Researcher: The target is a spore coat protein from Motilimonas, possibly just one domain of it.

Target sequence: MILAIIQARMSSSRLPGKVLKPLHGQPMLGFQLSRVKQSKQVNKWVVATSTESSDQPIVDFCKTHNIEVFRGSLENVLQRFYLCAKEFRAQHVVRLTGDCPLTDPSIVDQVIELHLKHKADYSSNCHPATFADGFDVEIMTISALTQAYQKASTAQQKEHVTPYLYQTPGFAIHNVNAPEDTSHFRLTVDNMADFDMVSTLINTMQTQGIGSLDYFSIIRFLQQYPELTKINQAFNPAHKDIL

Starting minibinder: MATIEEIAELFIRLIEAQRRGEPQDPEDWRELLEYLRELDDDDQIEFQELVEEIRRRRERRSR

Modelled complex:
């Protein structure tokens, strides 16, 4: 059983409540879910949020839309993932974050298929990144997640779930690469400019008659209209990895 | 033709109308792309700053 968990929280220093902010007629998290549920490889979708009262709107949204929701620690996201995966009896866990509204279900399926083919413990498309920022997909076996939960010792490892797996020797790891390195594009949403960028991208693709929002259609559009990056990116977008 | 402030005002108007689900004029979006294409590096910085400032001003004037 392959469980996909989308982590989401209302608290955001740069854009409070961003996961429920309206994007093209529905909350951003709903936009993401409507896309990723087209995956053919995921058996079950769960939104994992905190037990804090400030996250109740996420729970209410999920219940209204018949989306499974799990509540756990706000800060120990690794524990939240582990306990969620155990409750749903997952054999494999896909990790997505709620700040990636353009997550592509075909990329989700590709990462899952290659993970299983290579019999990996952990697989991703982001260590190293060759896909645009905003399309990250990670998958791990329940055994690997259990080891990370039991052995992770740093706040970073607990907050970001997966660093123990790719930082520790001994795991079988597979990275999925894009056909071209397009990692200089930024389509994740951390601040208002990022939100504006994603909204503008969708609107301008629609006005140009492009009805598909698959990864390669988006990349081709950004390559034709690189001026869109002026909304949220610095002059030299190739610097995103220099953080 | 258009000043950077006029471009930022157009951008905010289009984004906020879209967020509210209001009808969009496709020609306005095409014009926005053309204006963005012509921004140089200094103009881009000013555009980003003006977008934030215009949004703050609209927040103060309305509730």
């Amino acid at each position: 059983m392959i469980l996909a968990i989308i982590q989401a929280r209302m608290s955001s220093s740069r854009l409070p409540g961003k996961v429920l902010k309206p994007l093209h007629g529905q909350p951003m998290l709903g936009f993401q879910l409507s896309r990723v549920k087209q995956s053919k490889q995921v058996n079950k979708w769960v939104v994992a949020t905190s037990t804090e009262s400030s996250d109740q709107p996420i729970v209410d949204f999920c219940k209204t839309h018949n989306i499974e929701v799990f509540r756990g620690s706000l800060e120990n996201v690794l524990q939240r993932f582990y306990l969620c995966a155990k409750e749903f009896r997952a054999q494999h866990v896909v990790r997505l974050t709620g700040d990636c509204p353009l997550t592509d279900p075909s990329i989700v399926d590709q990462v899952i298929e290659l993970h299983l083919k290579h019999k990996a413990d952990y697989s991703s498309n982001c260590h190293p990144a060759t896909f645009a920022d905003g399309f990250d997909v990670e998958i791990m076996t329940i055994s690997a997640l259990t080891q990370a939960y039991q052995k992770a010792s740093t706040a970073q490892q607990k907050e970001h779930v997966t660093p123990y797996l790719y930082q520790t020797p001994g795991f079988a790891i597979h990275n999925v690469n894009a056909p071209e390195d397009t990692s200089h594009f930024r389509l994740t949403v951390d601040n208002m400019a990022d939100f504006d960028m994603v909204s503008t991208l969708i609107n301008t693709m629609q006005t140009q008659g492009i009805g598909s929002l698959d990864y390669f259609s988006i990349i081709r559009f950004l390559q034709q209209y690189p001026e869109l990056t002026k909304i949220n990116q610095a002059f030299n977008p190739a610097h995103k990895d220099i953080l | 033709m258009a000043t950077i402030e006029e471009i930022a005002e157009l951008f905010i108007r289009l984004i906020e109308a879209q967020r509210r689900g209001e009808p969009q004029d496709p020609e306005d979006w095409r014009e926005l792309l053309e204006y963005l294409r012509e921004l140089d590096d200094d103009d881009q910085i000013e555009f980003q700053e003006l977008v934030e400032e215009i949004r703050r001003r609209r927040e103060r004037r309305s509730r």

The structures and binding changes here are all computed, and none is confirmed by measurement.

Do the binder edits D41→F and Q48→V disrupt association with the target?

Modeller: Yes, predicted association is badly disrupted. Both sit in helix 3. Q48 hydrogen-bonds to the target backbone at K230 and Q233, which valine's side chain cannot do, and F41 gives up D41's contact with target F235. Either loss could matter. The starting design remains the current lead.

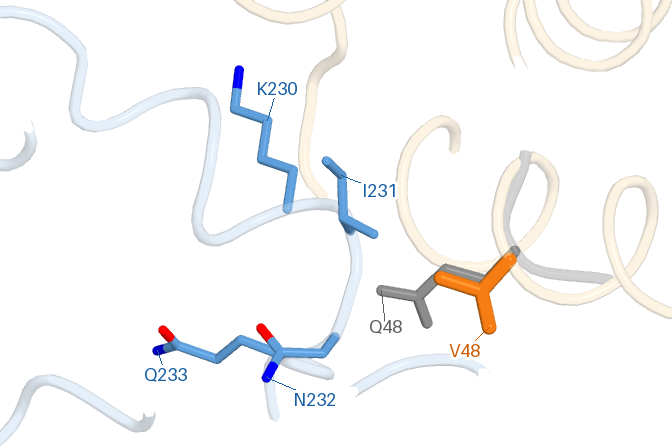
Q48→V beside target K230, I231 and Q233, with the old side chain gray, the new one orange and target residues blue. Only one of the repeated predictions is pictured each time, with dashes for its possible hydrogen bonds; the text goes by what most predictions agree on, which may be fewer bonds.

Researcher: Give a verdict on F11→Y with R55→A: tighter, looser, or same binding?

Modeller: Much looser, in the prediction. Y11 in helix 1 keeps target I231 but leaves D196. In helix 3, alanine removes R55's salt bridge to D196 and its packing against target M192. Losing that charge pair is a plausible cause, though the edits aren't separated.

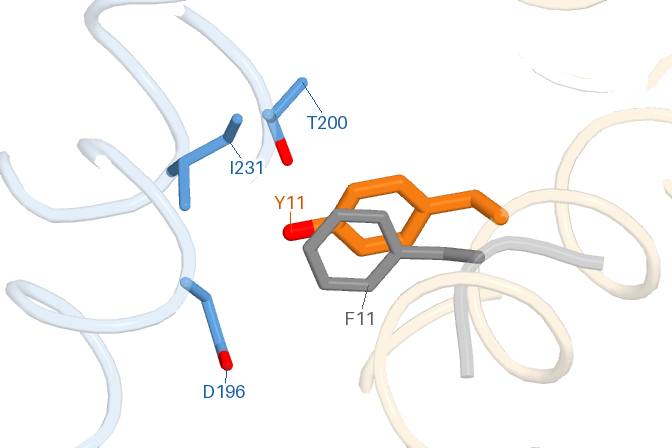
F11→Y with target D196, T200 and I231.

Researcher: What happens to binding if we go with Q18→L and F47→G?

Modeller: Predicted binding gets far weaker. In helix 1, Q18 hydrogen-bonds to target H24 and S199, whereas leucine only rests against S199 and N203. F47 merely grazes the target, but glycine there may destabilize helix 3.

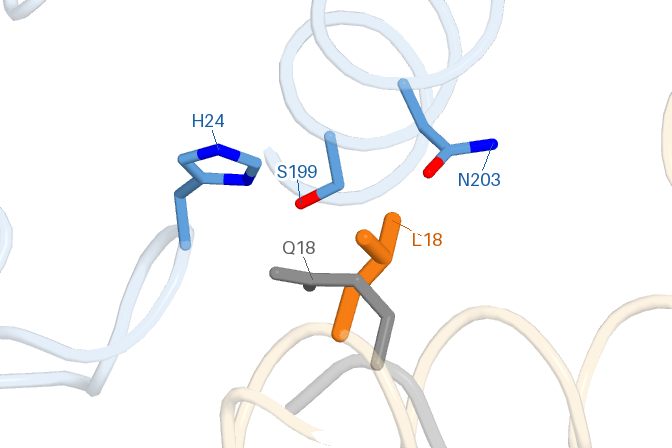
Q18→L with target H24, S199 and N203.

Researcher: Do F11→K, W29→Y and D41→I disrupt association?

Modeller: Yes, severely, and the modelled binder docks differently. F11 had lain against target D196 and I231, and W29 in helix 2 across T200, N203, T204 and T207. Now K11 and Y29 meet target P169, and I41 meets P128. Replacing those large rings may undo the original fit.

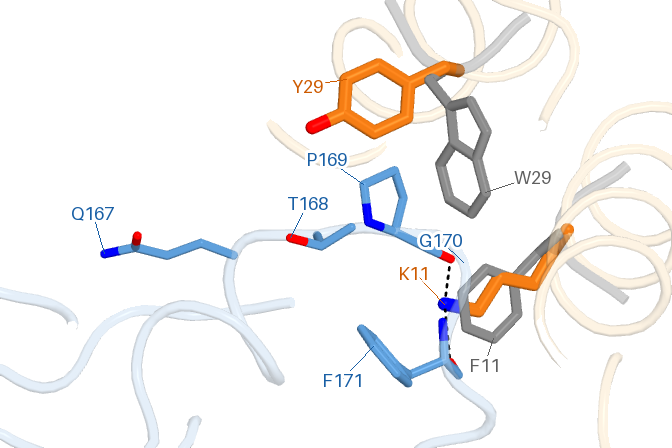
W29→Y and F11→K near target P169 and F171, with the old binder laid onto the new pose.

Researcher: Your verdict on I15→L with F47→V?

Modeller: Looser, by prediction. Leucine in helix 1 touches target D196 just as isoleucine does, while V47 loses the ring's faint contact with K230 and I231. Other contacts rearrange, including the loss of binder F11's with D196, but none clearly explains the drop.

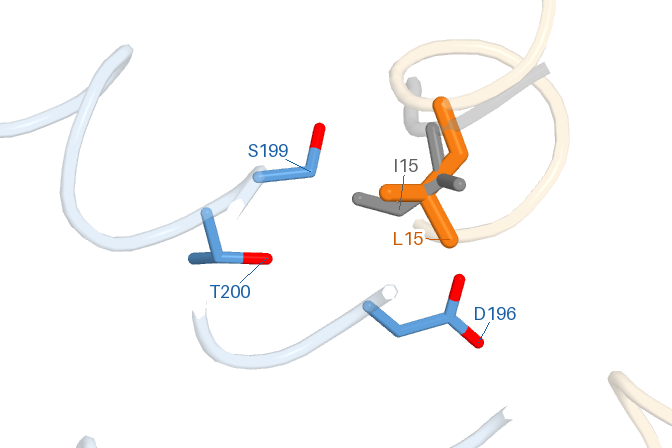
I15→L with target D196, S199 and T200.

Researcher: What happens with I15→L and Q44→A?

Modeller: Predicted binding improves, making this the current lead. L15 again meets target D196. A44 in helix 3 stays against K230 but gives up the hydrogen bond to Q233's backbone, and binder Q48 gains contact with I231. Since I15→L appears in both designs, the contrast points to its companion edits.

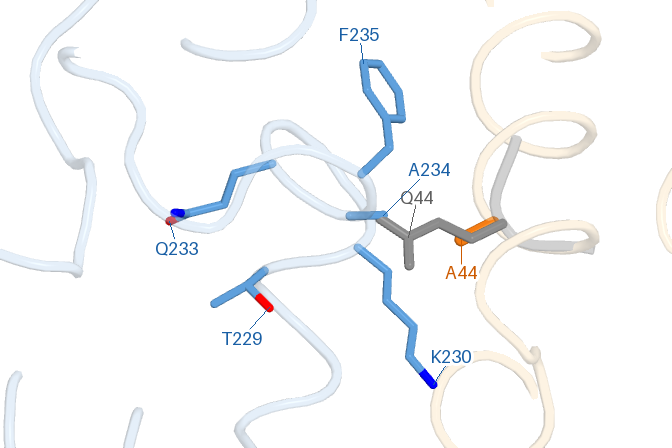
Q44→A with target K230, Q233 and F235.

Researcher: Do L33→M, F47→Y and Q48→R disrupt association?

Modeller: Yes, the predicted disruption is large. M33 in helix 2 touches the same target residues as leucine: T204, Y225 and L228. Y47 stays clear of the target. R48 lies against F235, abandoning glutamine's contact with I231 and its bond to the K230 backbone, which may be the cost.

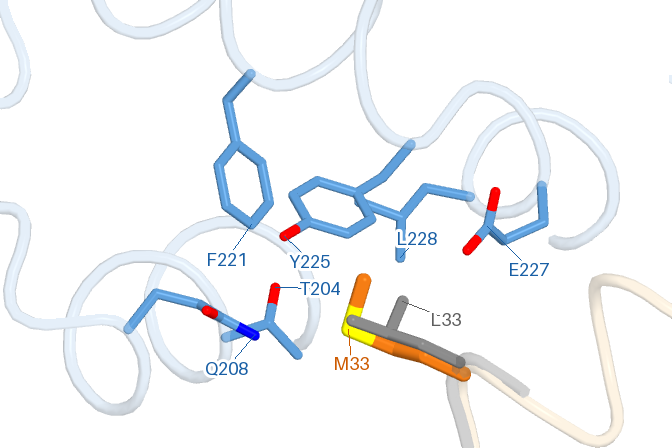
L33→M with target T204, Y225 and L228.

Researcher: Tighter, looser or the same for L15→D, I45→Y and Q48→E?

Modeller: Far looser, as computed. D15 puts a negative charge beside target D196, and repulsion is the likely problem. In helix 3, Y45 gains contact with Q233 and A234, and E48 bonds to their backbone instead of K230's. Those additions don't rescue the design.

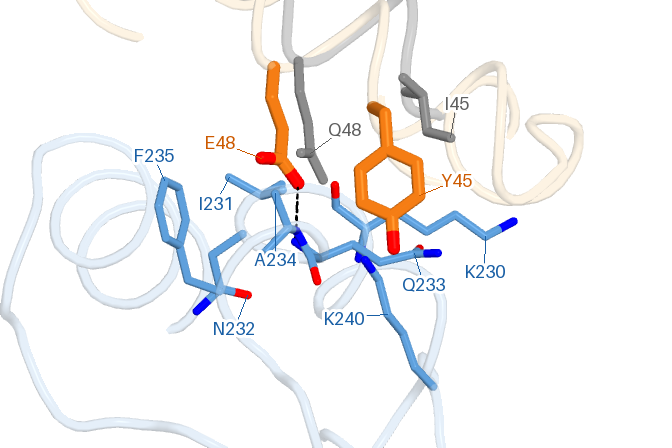
Q48→E and I45→Y along target K230 to F235.

Researcher: What if we go with F11→H, D28→E and Q48→R?

Modeller: Binding is predicted to improve, and this becomes the current lead. H11 keeps a ring against target I231 and, unlike phenylalanine, hydrogen-bonds to T200. Position 28 in helix 2 stays off the target. This time R48 bonds to the backbone of K230 and Q233 and lies along I231 and N232. Arginine suits exposed carbonyls, but its earlier showing suggests its placement depends on the other edits.

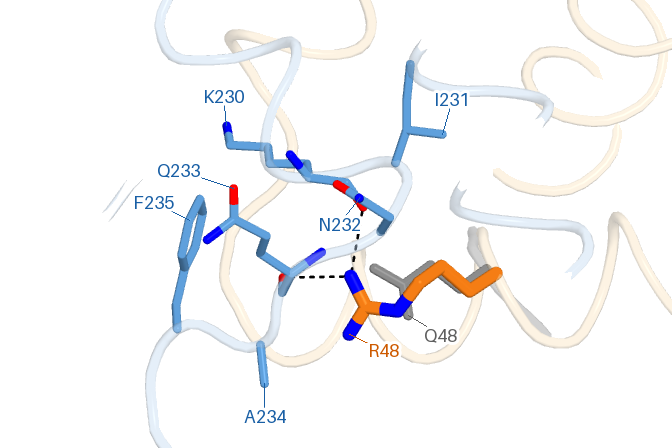
Q48→R with target K230, I231, N232 and Q233.

Researcher: Do R19→N and R57→E disrupt association?

Modeller: No, predicted association is essentially unaffected. Neither arginine, in helices 1 and 3 respectively, holds onto the target. N19 only brushes target P22, and E57 touches nothing there. The current lead stays.

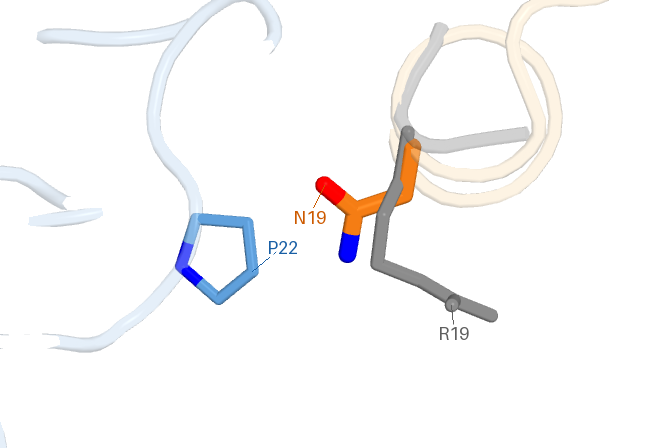
R19→N near target P22.

Researcher: What's the verdict on E5→R, Q18→G and R19→N, all in helix 1?

Modeller: Tighter in the prediction, so all three carry forward. Position 5 is away from the target. G18 gives up glutamine's hydrogen bond to target H24, but N19 now sits against P22, bonds to S199 and makes a backbone-to-backbone hydrogen bond with G25. N19 did little with Q18 present, so removing that side chain may let the helix approach the target loop, although E5→R could also contribute.

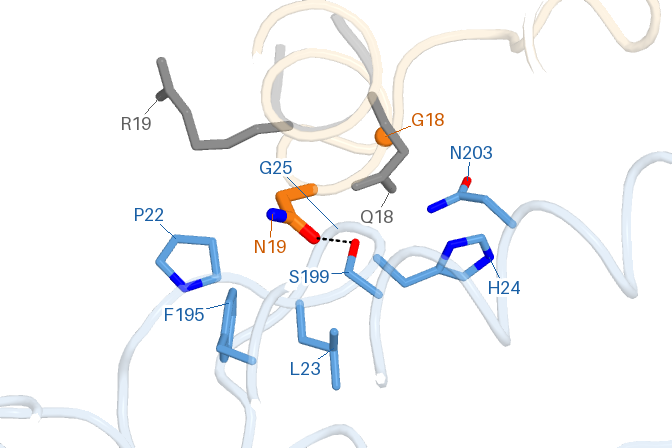
R19→N and Q18→G with target P22, H24, G25 and S199.

Researcher: What happens to binding with I4→P and A17→E?

Modeller: It is predicted to get much weaker, with no reliable placement of the binder. Neither helix 1 position contacts the target in the current lead. Proline may distort the helix, or glutamate may crowd the fold.

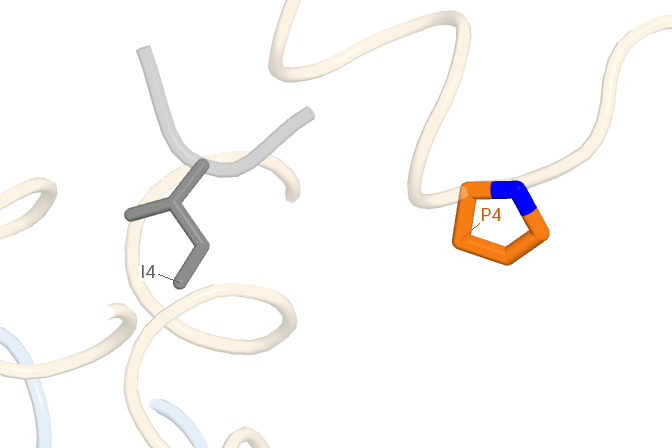
I4→P, laid onto the earlier design's pose, with no target residue close enough to draw.

Researcher: Do E16→A, Y35→M and D43→E disrupt association?

Modeller: Yes, heavily in the prediction, and the docking becomes uncertain. These positions lie in helices 1, 2 and 3, and none engages the target in the current lead, so the contacts don't explain it. They may support the binder's own structure.

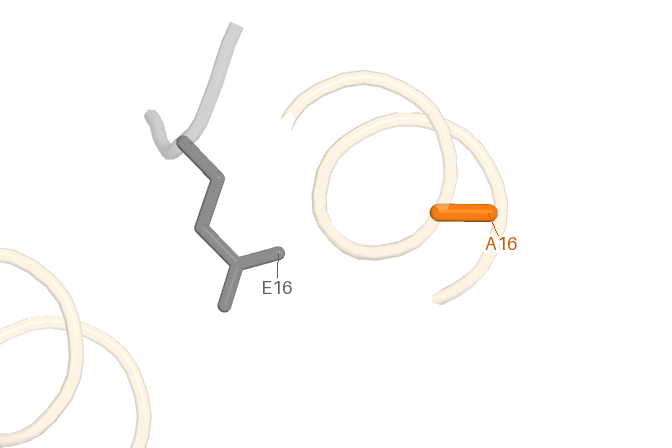
E16→A, laid onto the earlier design's pose, with no target residue within drawing range.

Researcher: And your verdict on R20→A, F47→Y and E52→V?

Modeller: About the same, as modelled. Position 20, in helix 1, skims target G25 with either side chain. Y47 still brushes I231, and position 52 in helix 3 stays off the target. The current lead is unchanged.

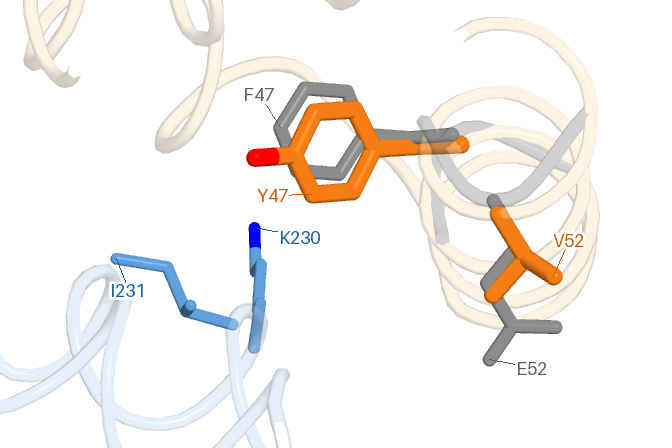
F47→Y and E52→V with target K230 and I231.

Researcher: What happens if we take I12→V, E16→A and F47→Y?

Modeller: Predicted binding gets far weaker, and no trustworthy arrangement emerges. F47→Y was just tolerated, so suspicion falls on the helix 1 edits, though neither position contacts the target. E16→A is common to both this and an earlier poorly docked design, but never appears alone.

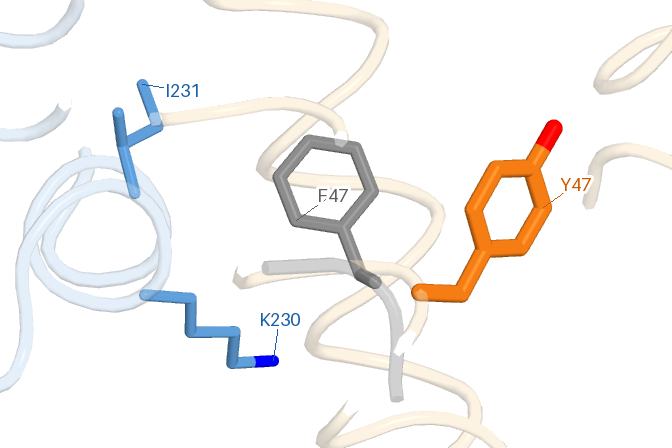
F47→Y near target K230 and I231, laid onto the earlier design's pose.

Researcher: Do Q24→K and L39→Y disrupt association?

Modeller: Yes, the predicted loss is large, and the binder's position is unresolved. Both are loop residues. Q24 lightly touches target N203 and T207, while L39 hydrogen-bonds through its backbone to K230. Tyrosine has the same backbone, so any harm from it would presumably come from its bulk reshaping the loop.

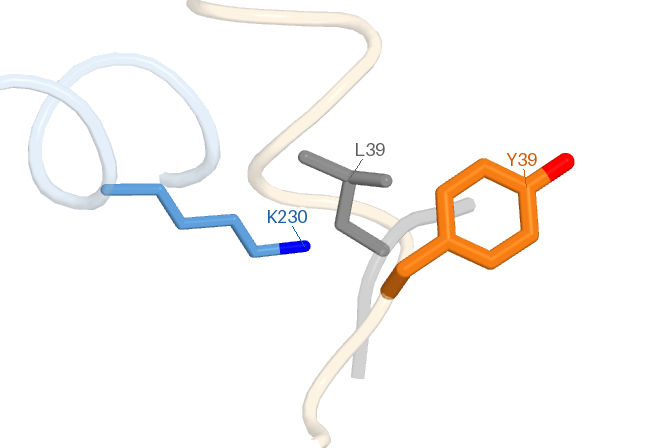
L39→Y near target K230, laid onto the earlier design's pose.

Researcher: Which design is best overall?

Modeller: The current lead, carrying E5→R, F11→H, I15→L, Q18→G, R19→N, D28→E, Q44→A and Q48→R. Its modelled interface is confident, and its predicted binding is far better than the start's.

Final sequence: MATIREIAELHIRLLEAGNRGEPQDPEEWRELLEYLRELDDDDAIEFRELVEEIRRRRERRSR

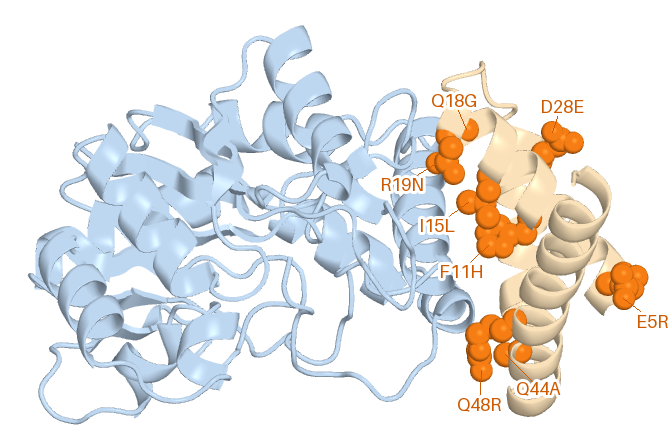
The final complex, with the target pale blue, the binder pale orange and side chains that differ from the start as orange spheres.

Researcher: So what does this target want from a binder?

Modeller: The predictions favor a nonpolar face on helix 2, with binder P26, W29, L33 and L36 covering the target helices around T200 to T207 and L228 to I231. Beside it, binder R37 and R55 form salt bridges with target E227 and D196, and the backbone of L36, R37 and L39 hydrogen-bonds to K230.

On helix 1, they favor a hydrogen-bonding ring at 11 for target T200, leucine at 15 against D196 and S199, and glycine at 18 paired with asparagine at 19 for the P22 to G25 loop. On helix 3, they favor a small residue at 44, an aromatic at 47 and a long hydrogen-bond donor at 48 that reaches the K230 backbone.

They argue against negative charge beside target D196, removing binder R55, replacing W29, proline in helix 1 and extra bulk at 39. Even positions off the interface, such as E16, deserve care. Every edit comes with companions, so these preferences are inferences from combinations.